# Shaping a nanobody against a phage XkdN-like protein

The surface covered by this nanobody combines helices, short strands and loops, with charged and polar side chains lying among hydrophobic ones. It belongs to a phage XkdN-like protein from Negativicutes.

Target sequence, which may be one domain of the protein: MNLAEALLAADAGKVMKKATKDFEVKRLSGIIGEPFLLHLCQIPSRRVREIQDGAVKFDRNNKPVGADTYKLQIMLLVDGITNKDFDNREVLKHYGAGTRKDLFEKLFNAGEIADIAEQITELCGFGGEQGAAKVEEVKN

Starting nanobody: QVQLQESGGGLVQAGGSLRLSCVASGRTAGIFIMVWFRQAPGKERKFVAAINNGKTYYAESVKGRFTISRDNAKNTVHLQMNSLKPEDTAVYYCHSQAFFTYFDYWGKGTQVTVSS

Computed backbone of the complex, before any changes:
């Protein structure tokens, strides 16, 4: 099979469609009395790399020594949560938040931030730590 | 949970070469930065080299002599060490952080000894 021929025959809209899912924050659903649903979306690959690069920790000699996990997680939320409700200026003002990032830090606890970030990373193609590797071992 | 295992250490004469490997296993999806550190006896752990999204970084003391590379198909990072000097003698540690966890992962280390 010629890959170029297969790509030309394919529906470009289906090939390039971004992955999405809804995610319920149950604690907040209980407080507000109705489902608190986040609309999560795949982040473009270039932007994922920018988030990764921005989260690299450097020591006092400007050498990279690891990553700031919290910064990774919160920036995934900022880009991966698509609900326009979080851009509403009155909502931001009500919670004393200057930005979407500030609002998310006020709304969600550490465990929720980690859970939401994990869902977003799965949408970005990092699904299941061993899923891709196990499929390759079995089929390839 | 990610497990890191170093290999390739040993005894080598000054001017020689060694190739260290760090194999990641377990929940390896989302690992993006891999760092080599080294620790000589009685000294603090020091940065050696790192790779993140294809971009490489080196300590000044090893620049031009060491090369870090990543084999994504094998979840392996290599450190090619050329022109070895006695001052490169240390335990070399592999370190990483996964995209979706809070945990830093460290290997148990591999001894490199460079004799004059």
């Amino acid at each position: 099979m010629n890959l170029a021929e297969a790509l030309l025959a394919a529906d470009a809209g289906k090939v390039m469609k971004k992955a999405t899912k809804d995610f319920e924050v149950k604690r907040l659903s209980g407080i507000i009395g109705e489902p608190f649903l986040l609309h999560l979306c795949q982040i473009p690959s270039r932007r994922v790399r920018e988030i990764q690069d921005g989260a690299v920790k450097f020591d006092r000699n400007n050498k990279p020594v690891g990553a700031d996990t919290y910064k990774l997680q919160i920036m995934l939320l900022v880009d991966g949560i698509t609900n326009k409700d979080f851009d509403n200026r009155e909502v931001l003002k009500h919670y004393g938040a200057g930005t979407r990032k500030d609002l998310f830090e006020k709304l969600f606890n550490a465990g929720e931030i980690a859970d939401i970030a994990e869902q977003i990373t799965e949408l970005c193609g990092f699904g299941g730590e061993q899923g891709a590797a196990k499929v390759e071992e079995v089929k390839n | 949970q990610v497990q890191l295992q170093e290999s390739g250490g040993g005894l080598v004469q000054a001017g020689g070469s060694l190739r260290l490997s760090c194999v990641a296993s377990g929940r390896t999806a989302g690992i993006f930065i891999m760092v080599w550190f080294r620790q000589a006896p009685g000294k603090e752990r020091k940065f050696v080299a790192a790779i993140n999204n294809g971009k490489t970084y080196y300590a000044e003391s090893v620049k031009g002599r060491f090369t870090i590379s990543r084999d994504n198909a094998k979840n392996t990072v290599h450190l090619q060490m050329n022109s070895l000097k006695p001052e490169d003698t240390a335990v070399y540690y592999c370190h990483s952080q996964a995209f979706f966890t809070y945990f830093d992962y460290w290997g148990k280390g591999t001894q490199v000894t460079v004799s004059s």

Residues are numbered sequentially along each chain, not by an antibody scheme. All structures and binding outcomes here are computational estimates, and none has been measured. Changes are always in the binder, and each variant is built on and compared with the current lead, the best design so far.

## The target's strands and neighboring helix

The first variant is Y58K/H95E. Binder Y58, in CDR2, only grazes target K63, while H95, in CDR3, hydrogen-bonds to the backbone of target V65. The result is a predicted loss, so the starting design remains the current lead. The variant cannot be placed reliably on the target, leaving no contacts to explain the result.

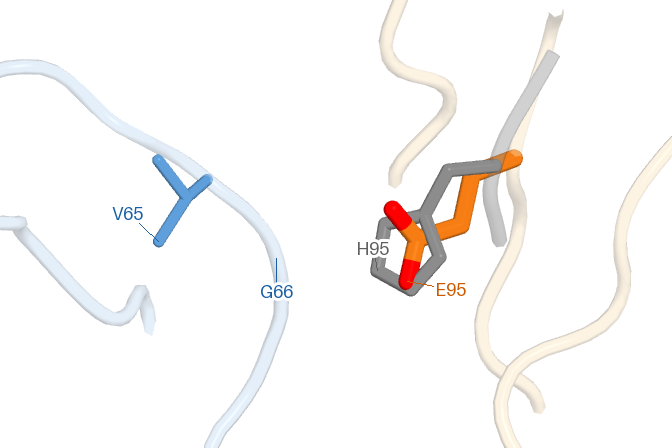
H95E beside target V65 and G66, with the old side chain in gray, the new one in orange and target residues in blue. Each close-up shows one of several predicted models, with close polar atoms joined by dashes; the text follows the consensus of the predictions, so the two can differ.

N53H/Q97F replaces two amides. Binder N53 lies against target R49 and hydrogen-bonds to Q52, while binder Q97 hydrogen-bonds to target T69 and the A67 backbone. The pair is predicted to boost binding and is carried forward. Binder H53 keeps its predecessor's partners and adds a hydrogen bond to target D53. Binder F97 rests on target A67 without the polar bonds, and binder H95 loses its bond too. Better polar pairing or a larger nonpolar surface could account for the gain.

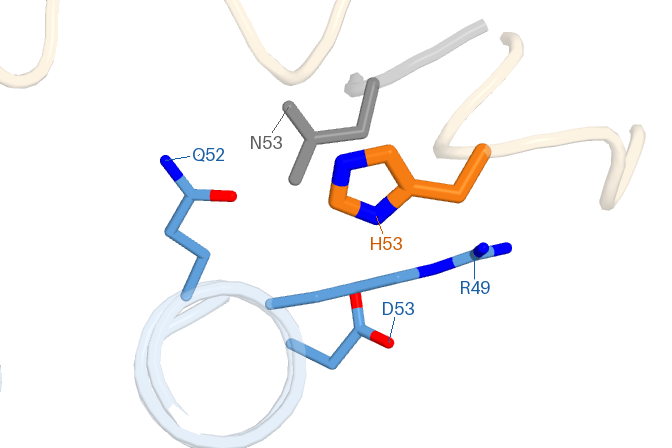
N53H with target R49, Q52 and D53.

In G30L/F97T, the binder's glycine only brushes target Q52 and F126, and its phenylalanine covers target A67. This variant underperforms in silico and is dropped. Binder L30 reaches target F126, T97 hydrogen-bonds to the target's A67 backbone, and binder F100 shifts from target F126 to E118. The added contacts may not repay the loss of the ring at 97, though neither change is tested alone.

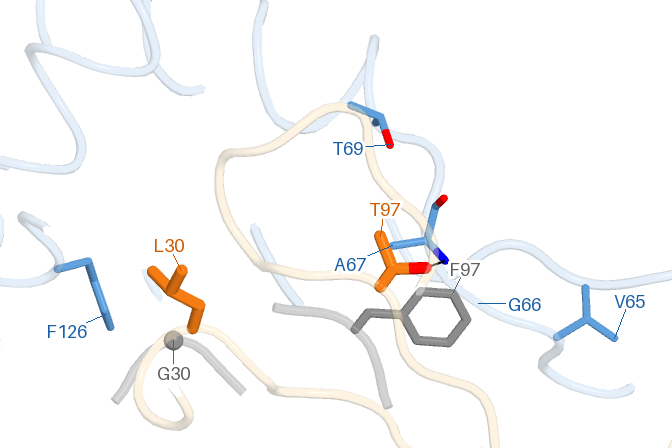
G30L/F97T with target V65, G66, A67, T69 and F126.

Y57D replaces a CDR2 tyrosine that leans on target P64. Predicted binding is stronger, and the change joins the current lead. The aspartate still touches P64 and forms a salt bridge with target K63, so charge complementarity is the likely benefit. Farther away, binder Y102 gains contacts with target T69 and L76.

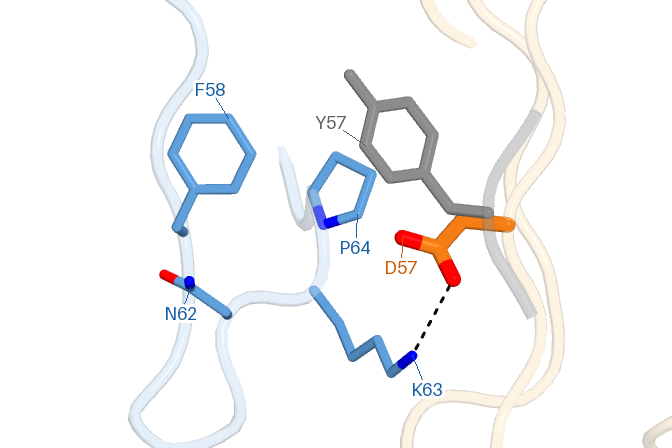
Y57D with target F58, N62, K63 and P64.

## The hydrophobic patch around target L72

F32L/F99Q alters two aromatic residues. Binder F32, in CDR1, touches target Q52, A67 and L72, while F99, in CDR3, sits among target V48, Q52, L72, L76, T121 and F126. The predicted loss is large, and both phenylalanines stay. No dependable model of the complex emerges. A polar amide probably suits the largely nonpolar site at 99 poorly, but the smaller side chain at 32 may also contribute.

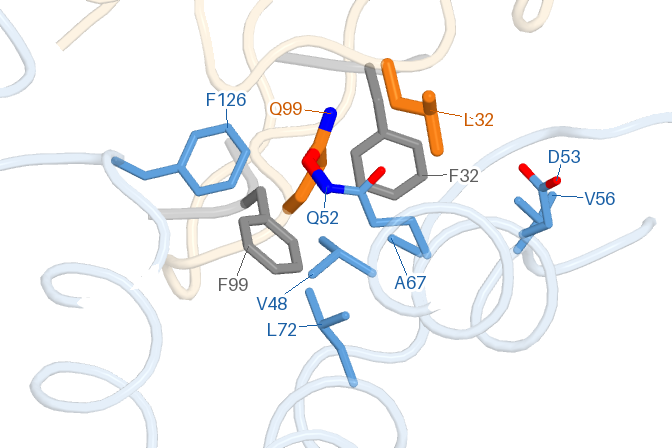
F32L/F99Q with target residues including V48, Q52, A67, L72 and F126.

Y102H exchanges one CDR3 ring for another. The tyrosine lies across target T69, L72, Q73 and L76 and hydrogen-bonds to the A117 backbone, while its own backbone bonds to T69. Predicted binding is essentially unchanged, and the current lead keeps tyrosine. Histidine retains the T69 bond, touches target L72, Q73 and A117, and hydrogen-bonds to T121, apparently an even trade.

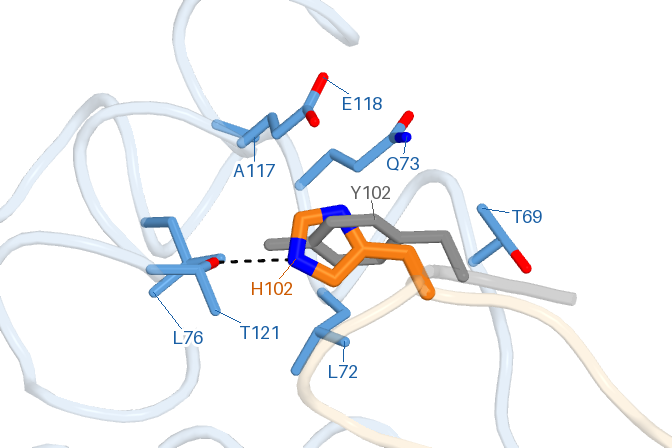
Y102H with target T69, L72, Q73, L76, A117 and T121.

F32Q/H53K changes the ring that meets target Q52, A67 and L72, along with the histidine that contacts target R49 and Q52. It is predicted to diminish binding sharply and is discarded. Its position on the target is uncertain. Lost nonpolar packing at 32 and repulsion between the new lysine and target R49 are both plausible causes.

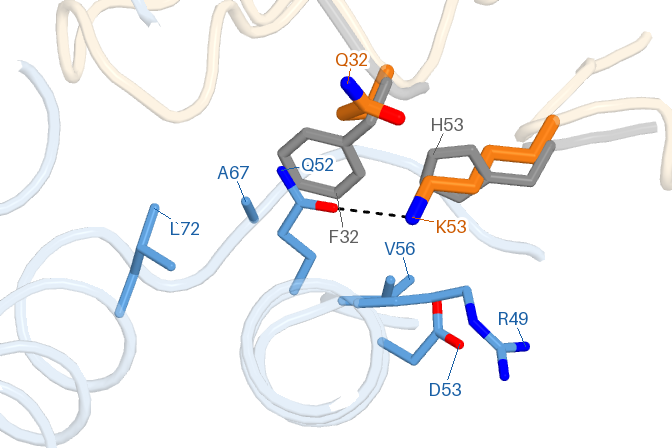
F32Q/H53K with target R49, Q52, D53, A67 and L72.

I33P/F97R acts on binder I33, which rests against target P64 and G66, and binder F97, over target A67. Predicted binding is far weaker, so neither change is kept. The variant has no trustworthy bound arrangement. Proline may distort CDR1, or arginine may bring an unpaired charge into the interface.

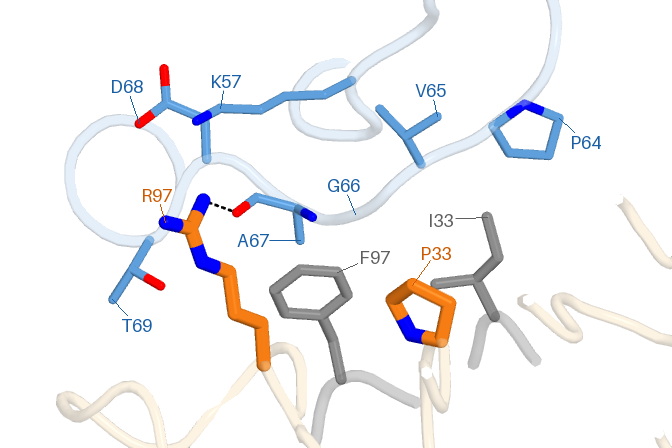
I33P/F97R along the target segment from P64 to T69.

## The target's C-terminal loop and adjoining helices

T28G/Y102L pairs a CDR1 threonine that has no lasting target contact with the tyrosine spanning target T69, L72, Q73 and L76. The variant outperforms the current lead in silico and replaces it. Binder G28 forms a backbone-to-backbone hydrogen bond with target G127. Binder L102 nestles against target L72, L76 and A117 and keeps the backbone bond to T69. Glycine's flexibility and leucine's hydrophobic fit may each help.

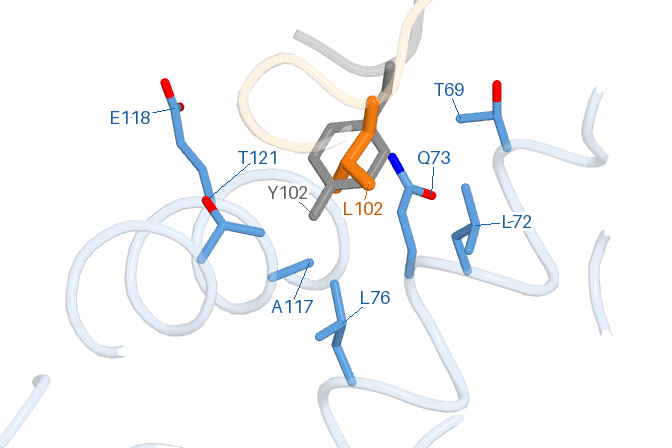
Y102L with target T69, L72, Q73, L76 and A117.

F100I changes a CDR3 residue whose ring contacts target E118, E122, F126 and G127 and whose backbone hydrogen-bonds to T121. A predicted loss follows, and the change is set aside. Isoleucine holds only F126 and G127. The missing backbone bond is a likely cause, perhaps because branching near the main chain alters the loop's shape.

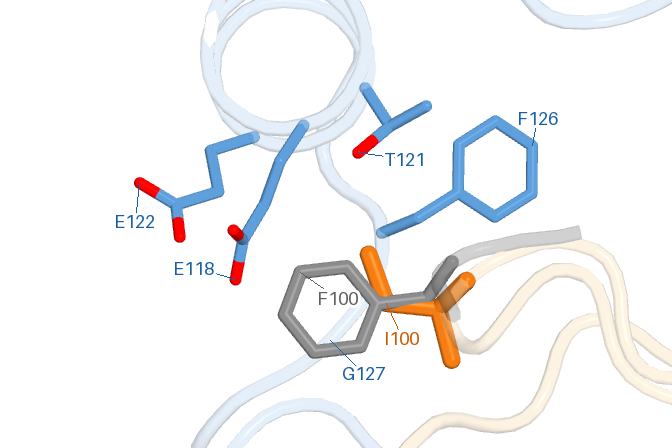
F100I with target E118, T121, E122, F126 and G127.

D57E/L102T lengthens the acid paired with target K63 and replaces the leucine against target L72, L76 and A117. It underperforms in silico by a wide margin and is not retained. Binder E57 preserves the salt bridge, but T102 touches only target T69 and no longer makes the backbone bond. This points to position 102, where tyrosine, histidine and leucine all reach target L72, although the paired changes leave that unproven.

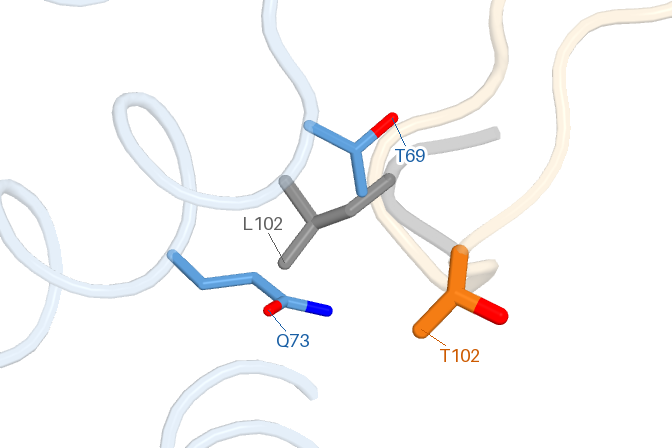
L102T near target T69 and Q73, with the old binder laid onto the new pose.

G30S/F100G adds a side chain where the binder skims target Q52 and F126, and removes the ring contacting target E118, E122, F126 and G127. The outcome is a predicted gain, and both changes are kept. Binder S30 meets target F126, and binder G100 retains the backbone bond to target T121. The backbones of binder G26 and G28 now pair with target Q130 and G128, respectively, and binder A29 touches Q130. Removing the ring may let the target loop settle against CDR1, with possible help from the serine.

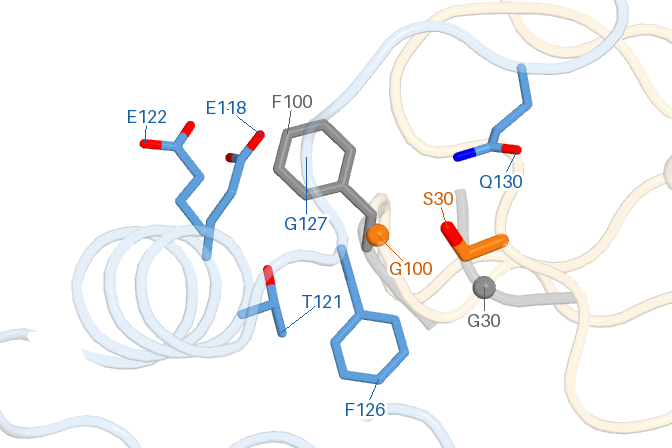
G30S/F100G with target T121, F126, G127 and Q130.

## The CDR loops across the interface

I31L alters a CDR1 residue that makes no persistent contact with the target. The prediction is about the same, so isoleucine stays. Leucine finds no steady partner either, which probably explains the indifference.

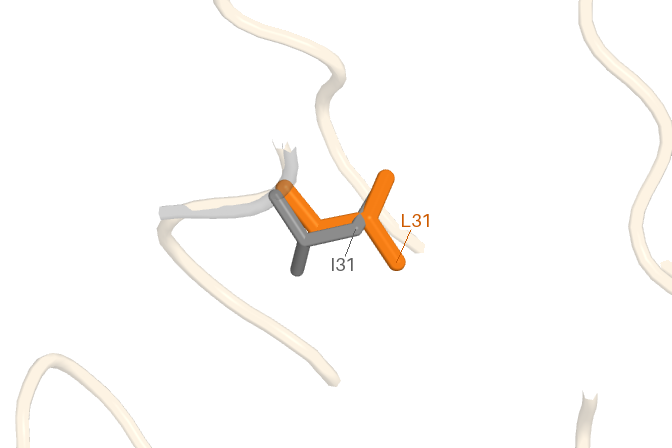
I31L, with no target residue close enough to be drawn.

N52V replaces a CDR2 asparagine that hydrogen-bonds to target D53. The change is predicted to boost binding and enters the current lead. Valine lies against target P64, while binder H53 picks up a hydrogen bond to target D53. The binder thus seems to add a hydrophobic contact without leaving the target's acid unpartnered.

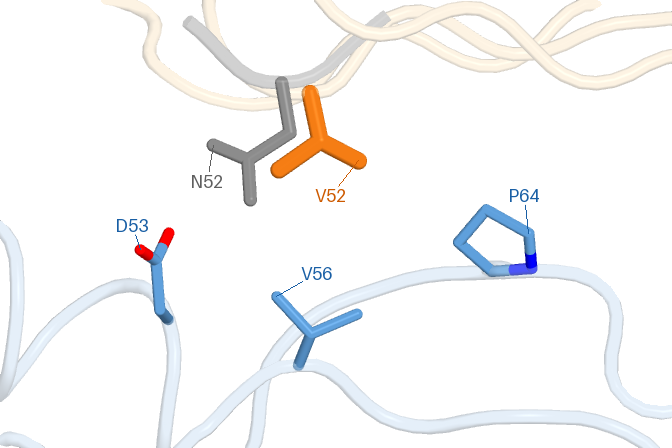
N52V with target D53, V56 and P64.

G100H puts a ring on the glycine whose backbone bonds to target T121. Predicted binding is weaker, and glycine is retained. Like isoleucine earlier, histidine touches target F126 and G127 but lacks the T121 bond. Since phenylalanine and glycine both preserve it, that bond appears to matter more than side-chain size alone.

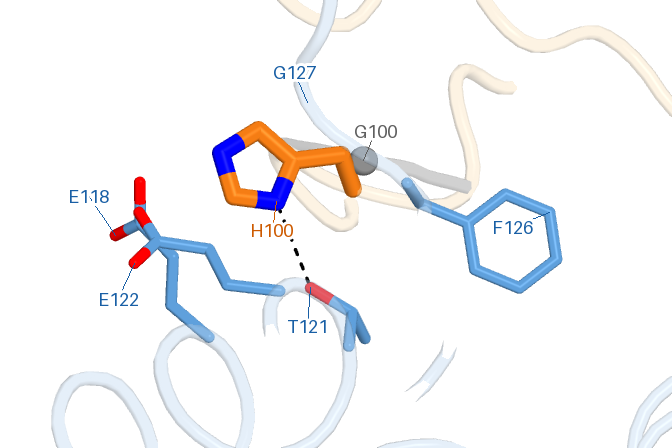
G100H with target E118, T121, E122, F126 and G127.

G26R/F32W enlarges two CDR1 residues: the glycine bonded to the backbone of target Q130, and the phenylalanine against target Q52 and L72. The variant shows a predicted loss, and the current lead stands. Binder W32 adds contacts with target V56 and A67, but binder R26 has no stable partner, and binder G28 and A29 release target G128 and Q130. Losing this loop pairing probably outweighs the extra packing, whichever change causes it.

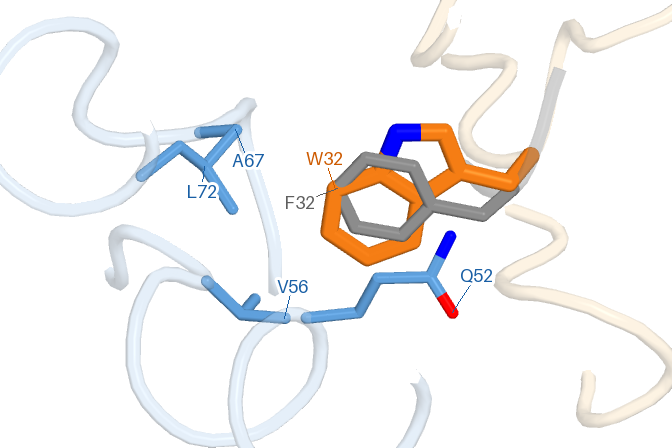
F32W with target Q52, V56, A67 and L72.

## The whole interface

The best design carries T28G/G30S/N52V/N53H/Y57D/Q97F/F100G/Y102L. Its predicted binding is far stronger than that of the starting nanobody, and its interface is modelled with confidence.

Final sequence: QVQLQESGGGLVQAGGSLRLSCVASGRGASIFIMVWFRQAPGKERKFVAAIVHGKTDYAESVKGRFTISRDNAKNTVHLQMNSLKPEDTAVYYCHSFAFGTLFDYWGKGTQVTVSS

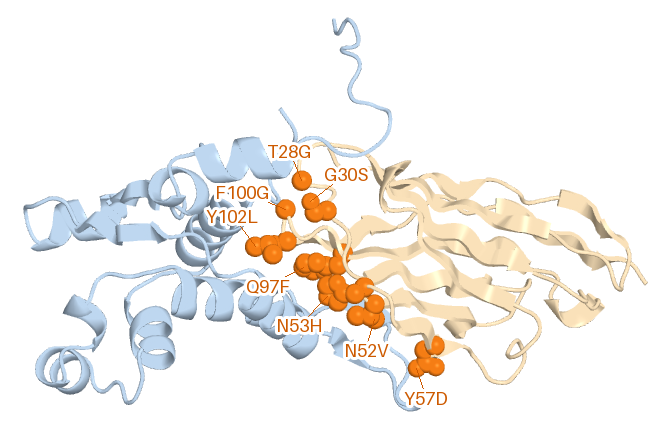
The final complex, with the target in pale blue, the binder in pale orange and side chains that differ from the start as orange spheres.

The predictions favor a hydrophobic center: phenylalanines at binder positions 32, 97 and 99 and leucine at 102, gathered around target L72. Most evidence for these residues comes from paired changes, so their individual shares are uncertain. In CDR2, the favored residues are an acid at 57 for target K63, valine at 52 for target P64, and a hydrogen-bonding histidine at 53 for target R49, Q52 and D53. Glycines at binder positions 26 and 28 accompany backbone pairing with the target's C-terminal loop, serine at 30 meets target F126, and glycine at 100 keeps the backbone bond to target T121.

The predictions disfavor variants that trade the central phenylalanines for polar or charged residues, shorten position 102 to threonine, or break the backbone bonds of CDR1 and position 100. Proline at binder position 33 and lysine at 53 are also suspect, though neither is tested alone.